# Nanobody variants against V-type ATP synthase subunit E

The starting design is a nanobody (VHH) that lays the end of its CDR3 loop along a strand of its target, V-type ATP synthase subunit E from Clostridioides difficile.

Target sequence: MGNEQKMIDRIIADAKQEAQEILDKAKSEADLKVNSANEKAEKEMASYTKLAEAEAEKAASKEISGAYMEAKKQILSKKQEILEEVILEAKNKLLNLKDNEYEEIILNMIEKSNCTDDSEIVLSKKDKKTLKDVLSKKGIKVSDETRDITGGFIVKKGDIEYNYSFEAIIAVEHEYIEQIAAEILFN

Starting design: QLQLVESGGGLVQAGGSLRLSCTASGSTYRMGWFRQGPGKEREFVASISSSGGSIYYVDSVKGRFTISRDNAKNTLYLQMNSLKSEDTAVYYCAAAQLRPGYIEIHWGKGTRVTVSS

In silico complex, binder last:
């Protein structure tokens, strides 16, 4: 327990920090990129609107809505590209995690999750093999059921599932970005 | 807690039609239908995004089933046409709610559909 535990604690602390940094960085980078794109989009939209209005006054037969909608499409496309780049980087970092680093990340996520004494954890087939004993020793119920997820876990509690899979985390961030893009297009 | 109430199940002859409804007690993200036949595991049937713009079907129901939703009523629909005996199952409504860092998935109690030959 002595010197070996101090080394284990440091490895665990580094893994916890790296896992949190991956999640925080992906969220922060997505937020920063969206904000920058929003600012650029607003400036470009104002420029297009002013130019189009002046031309419409000069030539009643001209159509200006196409240029405005094209500018909106380009902004949305760029925001989606940035999100996909952030997601790809996050996936690559997760693929490079060592097994002990991944284990500690999952334990930290379960501690912060909706998991209680009356719930159970659903894992992938792979993760069930590697994590079941560790989780059971901590008093965490692991379901016999598995799910086809890349990583993370699902908390089952009655008729509700709390999906903490990496797929779910990415989907939540993607939906947030799409909501912001929709507000730009329609406001 | 979000509640889901399915209705519209029943007995119908093969080749007939049936419309399932699922009313949610609040707004939801993606919603879908699953079904569980006798002695089988629950399987995906169809899902629809919150905007209605992204729809998926399992191959066995394509062209026969139509999923839709009315967000003003918080209601999900499944129009089932050209029903076959293999469509006999308990049909479950599922709805997602987005939370920071995870997705809540809520399940209804199910509504029984029996297709007689």
């Amino acid at each position: 327990m002595g010197n070996e535990q101090k080394m284990i604690d440091r490895i665990i602390a580094d893994a916890k920090q790296e896992a949190q940094e991956i999640l925080d960085k992906a969220k922060s980078e997505a937020d920063l990129k969206v904000n920058s794109a929003n600012e650029k989009a607003e400036k470009e939209m104002a420029s297009y609107t002013k130019l189009a209005e002046a031309e419409a006054e000069k030539a009643a037969s001209k159509e200006i809505s196409g240029a405005y909608m094209e500018a909106k499409k380009q902004i949305l496309s760029k925001k989606q590209e940035i999100l996909e780049e952030v997601i790809l980087e996050a996936k690559n970092k997760l693929l490079n995690l060592k097994d002990n680093e991944y284990e500690e990340i999952i334990l930290n996520m379960i501690e912060k999750s909706n998991c209680t004494d009356d719930s159970e954890i659903v894992l992938s087939k792979k993760d069930k093999k590697t994590l079941k004993d560790v989780l059971s020793k901590k008093g965490i119920k692991v379901s016999d059921e598995t799910r086809d997820i890349t990583g993370g876990f699902i908390v089952k509690k009655g008729d509700i599932e709390y999906n903490y899979s990496f797929e779910a985390i990415i989907a939540v961030e993607h939906e947030y970005i799409e909501q912001i893009a929709a507000e730009i297009l329609f406001n | 807690q979000l509640q889901l109430v399915e209705s519209g199940g029943g007995l119908v002859q093969a080749g007939g039609s049936l419309r399932l409804s699922c009313t949610a007690s609040g707004s939801t993200y993606r919603m879908g239908w699953f079904r569980q036949g006798p002695g089988k595991e629950r399987e995906f049937v169809a899902s629809i995004s919150s905007s209605g713009g992204s729809i998926y079907y399992v191959d066995s129901v394509k062209g026969r089933f139509t999923i839709s939703r009315d967000n003003a009523k918080n209601t999900l629909y499944l129009q089932m046409n050209s029903l076959k005996s293999e469509d006999t199952a308990v049909y479950y409504c599922a709805a997602a709610q987005l939370r920071p860092g995870y997705i809540e998935i809520h399940w209804g109690k199910g509504t029984r559909v029996t297709v007689s030959s």

Residues are numbered sequentially along each chain, not by an antibody scheme. Binder Ile103, Ile105 and Trp107 form backbone-to-backbone hydrogen bonds with target Asn163, Glu161 and Asp159, respectively. Around this pairing, binder Tyr102 rests against target Tyr162 and Tyr164, binder Glu104 against Tyr162, and binder Gln1 and His106 against target Ile160. Binder Lys109 forms a salt bridge with Asp159. On a neighbouring target helix, Ala168 and Val172 meet binder Ile103, while Glu175 meets binder Tyr29 and Leu98.

Every structure and every effect on binding described here comes from prediction and scoring, not from measurement.

Round 1. Tyr29His gives a better predicted binder than the starting design and becomes the incumbent, the design on which further edits are made. In CDR1, the tyrosine lies against target Glu175, whereas the histidine has no lasting contact and the pose shifts. The gain may come from letting the binder settle differently, since the new side chain adds no evident interaction.

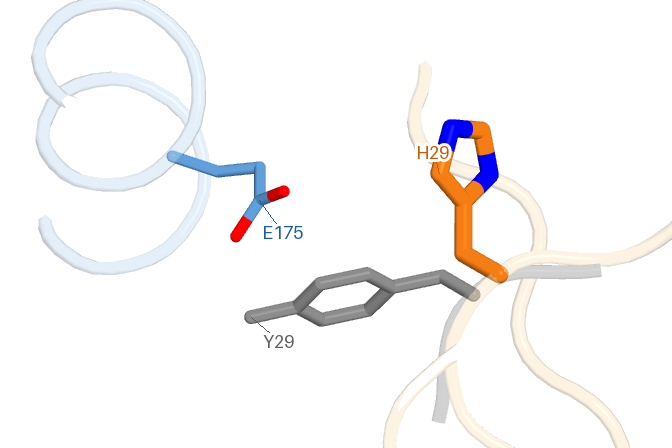
Tyr29His beside target Glu175, with the old side chain in gray, the new one in orange and the target in blue. In every panel, a dashed line is a polar contact in that particular model; the text goes by what most predictions agree on, which may be fewer bonds.

Round 2. Ile103Asn is predicted to be severely damaging and is dropped. The isoleucine pairs its backbone with target Asn163 and sets its side chain against target Ala168 and Val172. With asparagine, the binder cannot be placed reliably. A polar amide is probably a poor match for that nonpolar patch of helix.

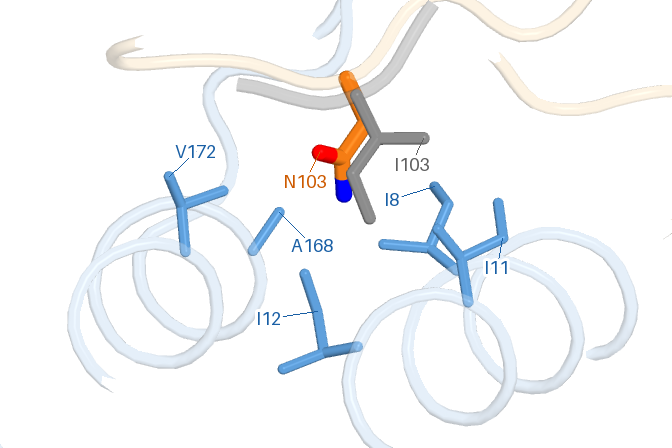
Ile103Asn, with the old binder overlaid on the new pose, and target Ile8, Ile11, Ile12, Ala168 and Val172.

Round 3. Thr28Ser + Ile105Thr is superior by the score, and both edits are carried forward. Binder position 28 has no stable target contact in either form, and position 105 keeps its backbone hydrogen bond to target Glu161. Threonine retains the β-branching that suits a strand and may sit more comfortably beside a glutamate, but neither edit can be credited alone.

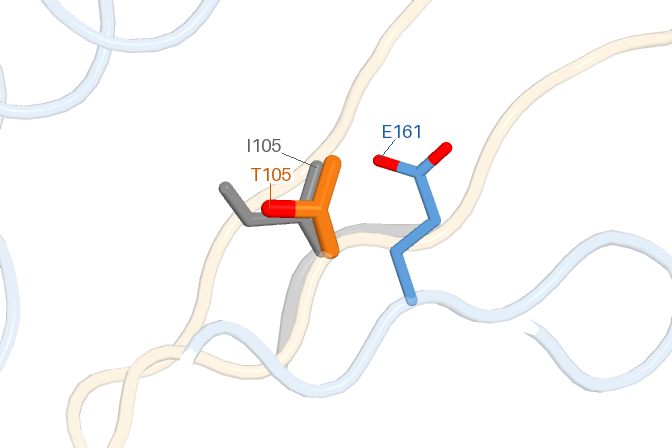
Ile105Thr beside target Glu161, with the old binder overlaid on the new pose.

Round 4. Gly101Tyr yields a poorer predicted binder, so the glycine stays. This CDR3 residue only grazes target Asn163, Tyr164, Ile169 and Val172, and tyrosine grazes the same set apart from Val172. The pose moves, bringing binder Arg30 into a salt bridge with target Glu175 and binder Leu98 against target Tyr176. Those additions do not compensate, perhaps because the loop needs glycine's small size or backbone freedom.

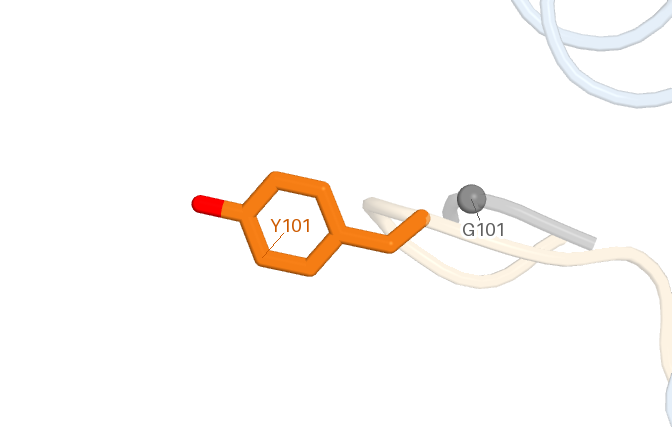
Gly101Tyr, with no target residue near enough to be drawn.

Round 5. Arg30Tyr + Thr105Met is predicted to be tolerated, with no real gain, and the incumbent stands. In a shifted pose, binder Tyr30 hydrogen-bonds to target Glu175, where the arginine has no consistent partner. Binder Met105 preserves the backbone bond to target Glu161. That bond persists with isoleucine, threonine and methionine, as is reasonable for an interaction between main chains.

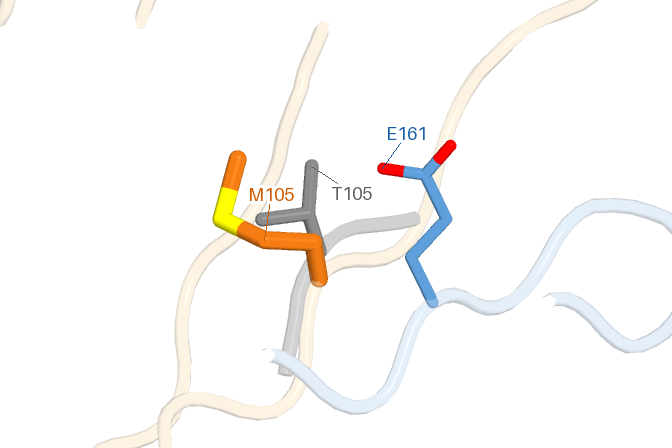
Thr105Met beside target Glu161.

Round 6. Pro100Leu + Tyr102Phe is far inferior by the score and is discarded. In the incumbent, Pro100 has no settled contact and Tyr102 lies against target Tyr162 and Tyr164; the variant has no dependable pose. Losing proline may loosen CDR3, or the tyrosine hydroxyl may matter, and the paired edits leave both explanations open.

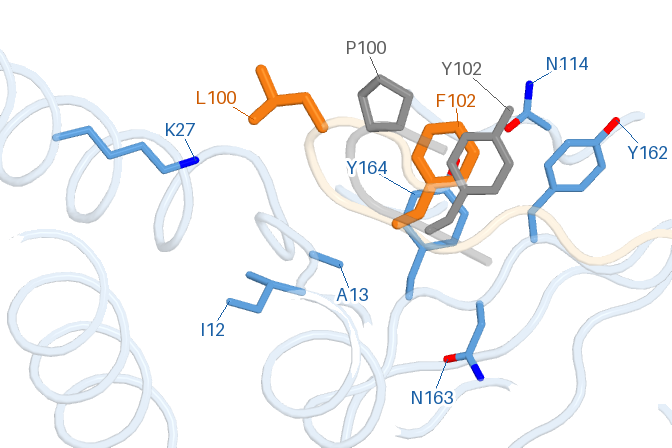
Pro100Leu + Tyr102Phe, with target residues including Asn114, Tyr162, Asn163 and Tyr164.

Round 7. Gly53His + Ala96Phe is predicted to be harmless but no improvement, and is not kept. Neither position, in CDR2 and CDR3 respectively, engages the target steadily before or after. The pose shifts and binder Ile103 loses contact with target Val172, which suggests that this part of its packing is dispensable.

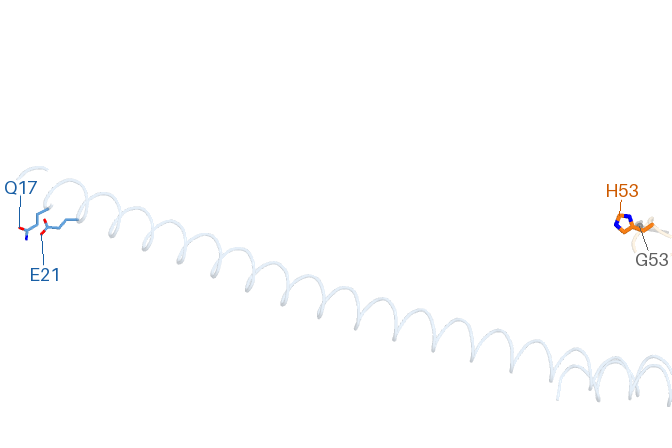
Gly53His with target Gln17 and Glu21.

Round 8. Gly53Met is predicted to be harmful, leaving the incumbent in place. Unlike glycine, the methionine reaches target Ala182 and Phe186. As the binder moves, its Arg30 lies against target Glu175 and forms a salt bridge with it, its Ser50 gains a backbone hydrogen bond to the same residue, and its Leu98 loses contact there. The new interactions may come at the cost of a less favorable overall seating.

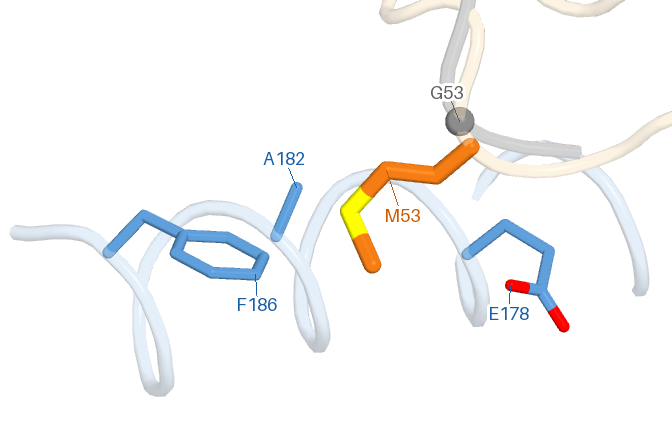
Gly53Met, with the old binder overlaid on the new pose, and target Glu178, Ala182 and Phe186.

Round 9. Ser51Asn is slightly inferior by the score and is set aside. Neither side chain at this CDR2 position holds a target contact. The pose nevertheless changes, and the salt bridge between binder Lys109 and target Asp159 disappears, which could account for the small decline.

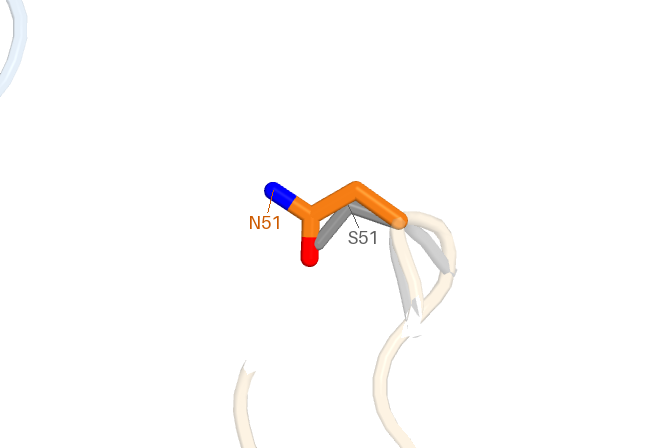
Ser51Asn, with the old binder overlaid on the new pose and no target residue within drawing range.

Round 10. Ser49Arg is predicted to be advantageous and joins the incumbent. The short CDR2 serine has no regular partner, whereas arginine, with a shift in pose, forms salt bridges with target Glu175 and Glu178. These glutamates lie about one helical turn apart, so a long, positively charged side chain can reach both. That charge match is the likely source of the gain.

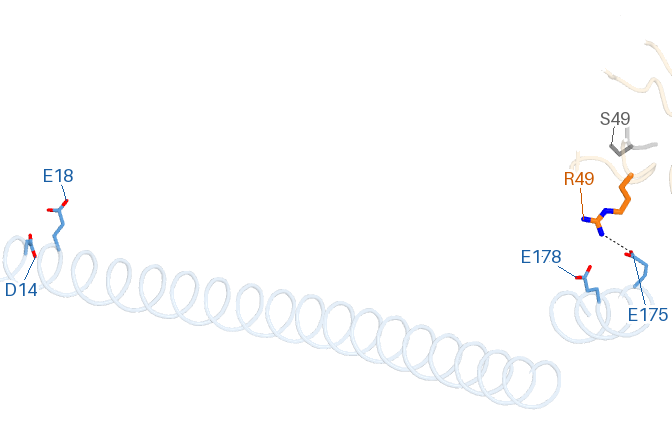
Ser49Arg with target Asp14, Glu18, Glu175 and Glu178.

Round 11. Tyr102Thr + Thr105Lys makes a much poorer predicted binder and is rejected. The incumbent has Tyr102 against target Tyr162 and Tyr164, and Thr105 paired with target Glu161, but no trustworthy placement emerges for the variant. Loss of the aromatic ring is a plausible cause, given that position 105 accepts several side chains. Lysine is not tested there alone, however, and may share the blame.

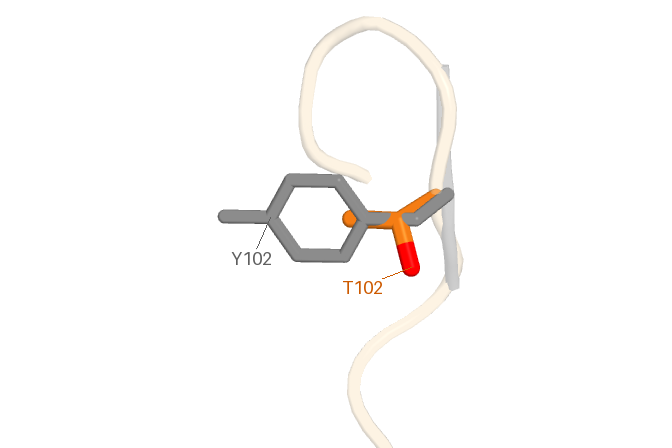
Tyr102Thr, with the old binder overlaid on the new pose and no target residue close enough to show.

Round 12. Gln97Leu leaves the score essentially level, and the glutamine is retained. This CDR3 position makes no sustained contact with either side chain. Binder Arg30, Phe34 and Phe44 pick up contacts with target Met1, at the very start of the chain, without predicted benefit.

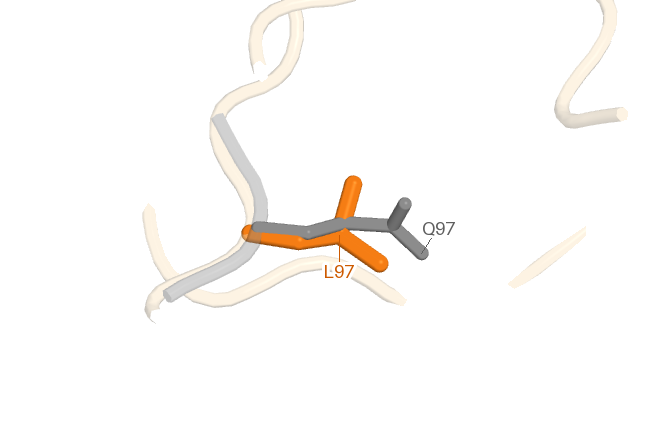
Gln97Leu, with the old binder overlaid on the new pose and no target residue near enough to appear.

Round 13. His29Thr is predicted to be neutral, so the histidine remains. Neither residue holds on to the target, consistent with round 1 owing more to the removal of tyrosine than to histidine itself. Elsewhere, binder Lys109 gains packing against target Asp159, while binder Arg49 loses its salt bridge to target Glu178. These changes may offset each other, or both may be minor.

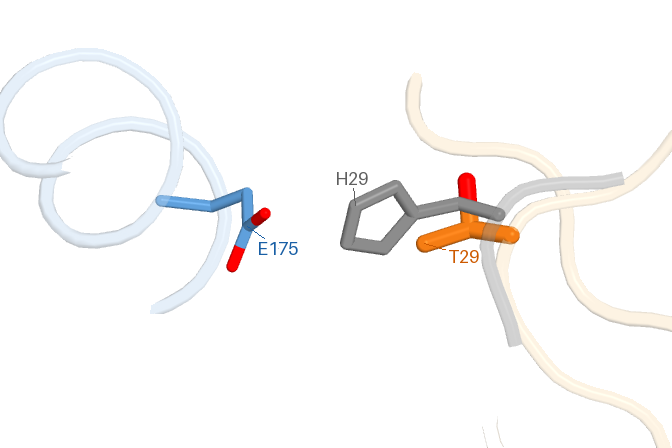
His29Thr beside target Glu175.

Round 14. Gly52Asp + Ile55Thr is predicted to be slightly helpful, and both edits enter the incumbent. They make the CDR2 region more polar, but neither position has a persistent target contact before or after. The contacts do not explain this small gain.

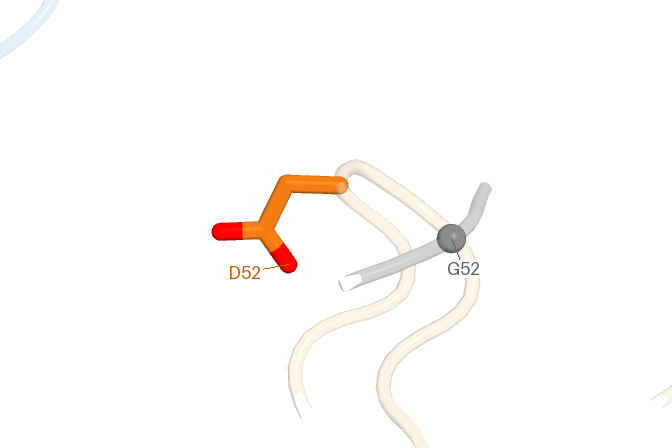
Gly52Asp, with the old binder overlaid on the new pose and no target residue within drawing range.

The best design overall is the incumbent after round 14, carrying Thr28Ser + Tyr29His + Ser49Arg + Gly52Asp + Ile55Thr + Ile105Thr. It is a far better predicted binder than the starting design, although its interface is modelled with only moderate confidence.

Final design: QLQLVESGGGLVQAGGSLRLSCTASGSSHRMGWFRQGPGKEREFVASIRSSDGSTYYVDSVKGRFTISRDNAKNTLYLQMNSLKSEDTAVYYCAAAQLRPGYIETHWGKGTRVTVSS

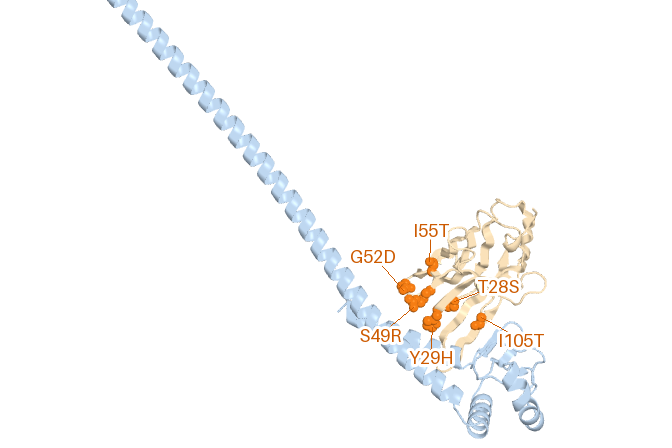
The whole final complex, with the target in pale blue, the binder in pale orange and the side chains that differ from the start as orange spheres.

Against this target, the predictions favor a binder whose backbone at positions 103, 105 and 107 pairs with target Asn163, Glu161 and Asp159. They prefer a nonpolar side chain such as isoleucine at binder position 103, facing target Ala168, and support keeping binder Tyr102 against target Tyr162 and Tyr164. Position 105 is more permissive, with threonine in the best design. Binder Glu104, His106, Trp107 and Lys109 line the target stretch from Asp159 to Tyr162, and binder Leu98 rests on target Val172 and Glu175, though no round tests alternatives to these residues.

On the acidic helix, the predictions favor a long, positive side chain, arginine, at binder position 49 to meet target Glu175 and Glu178. Reaching Glu175 from binder position 30 comes with no net gain in any variant that does so. At binder position 29, histidine or threonine is preferred to the larger tyrosine.

The changes to avoid, on the same computed evidence, are asparagine at binder position 103, tyrosine at 101, methionine at 53 and, more mildly, asparagine at 51. Both paired edits that replace Tyr102 are also predicted to be very costly, though the fault cannot be assigned to one residue. Added contacts alone are a poor guide, since several variants gain them without becoming better predicted binders.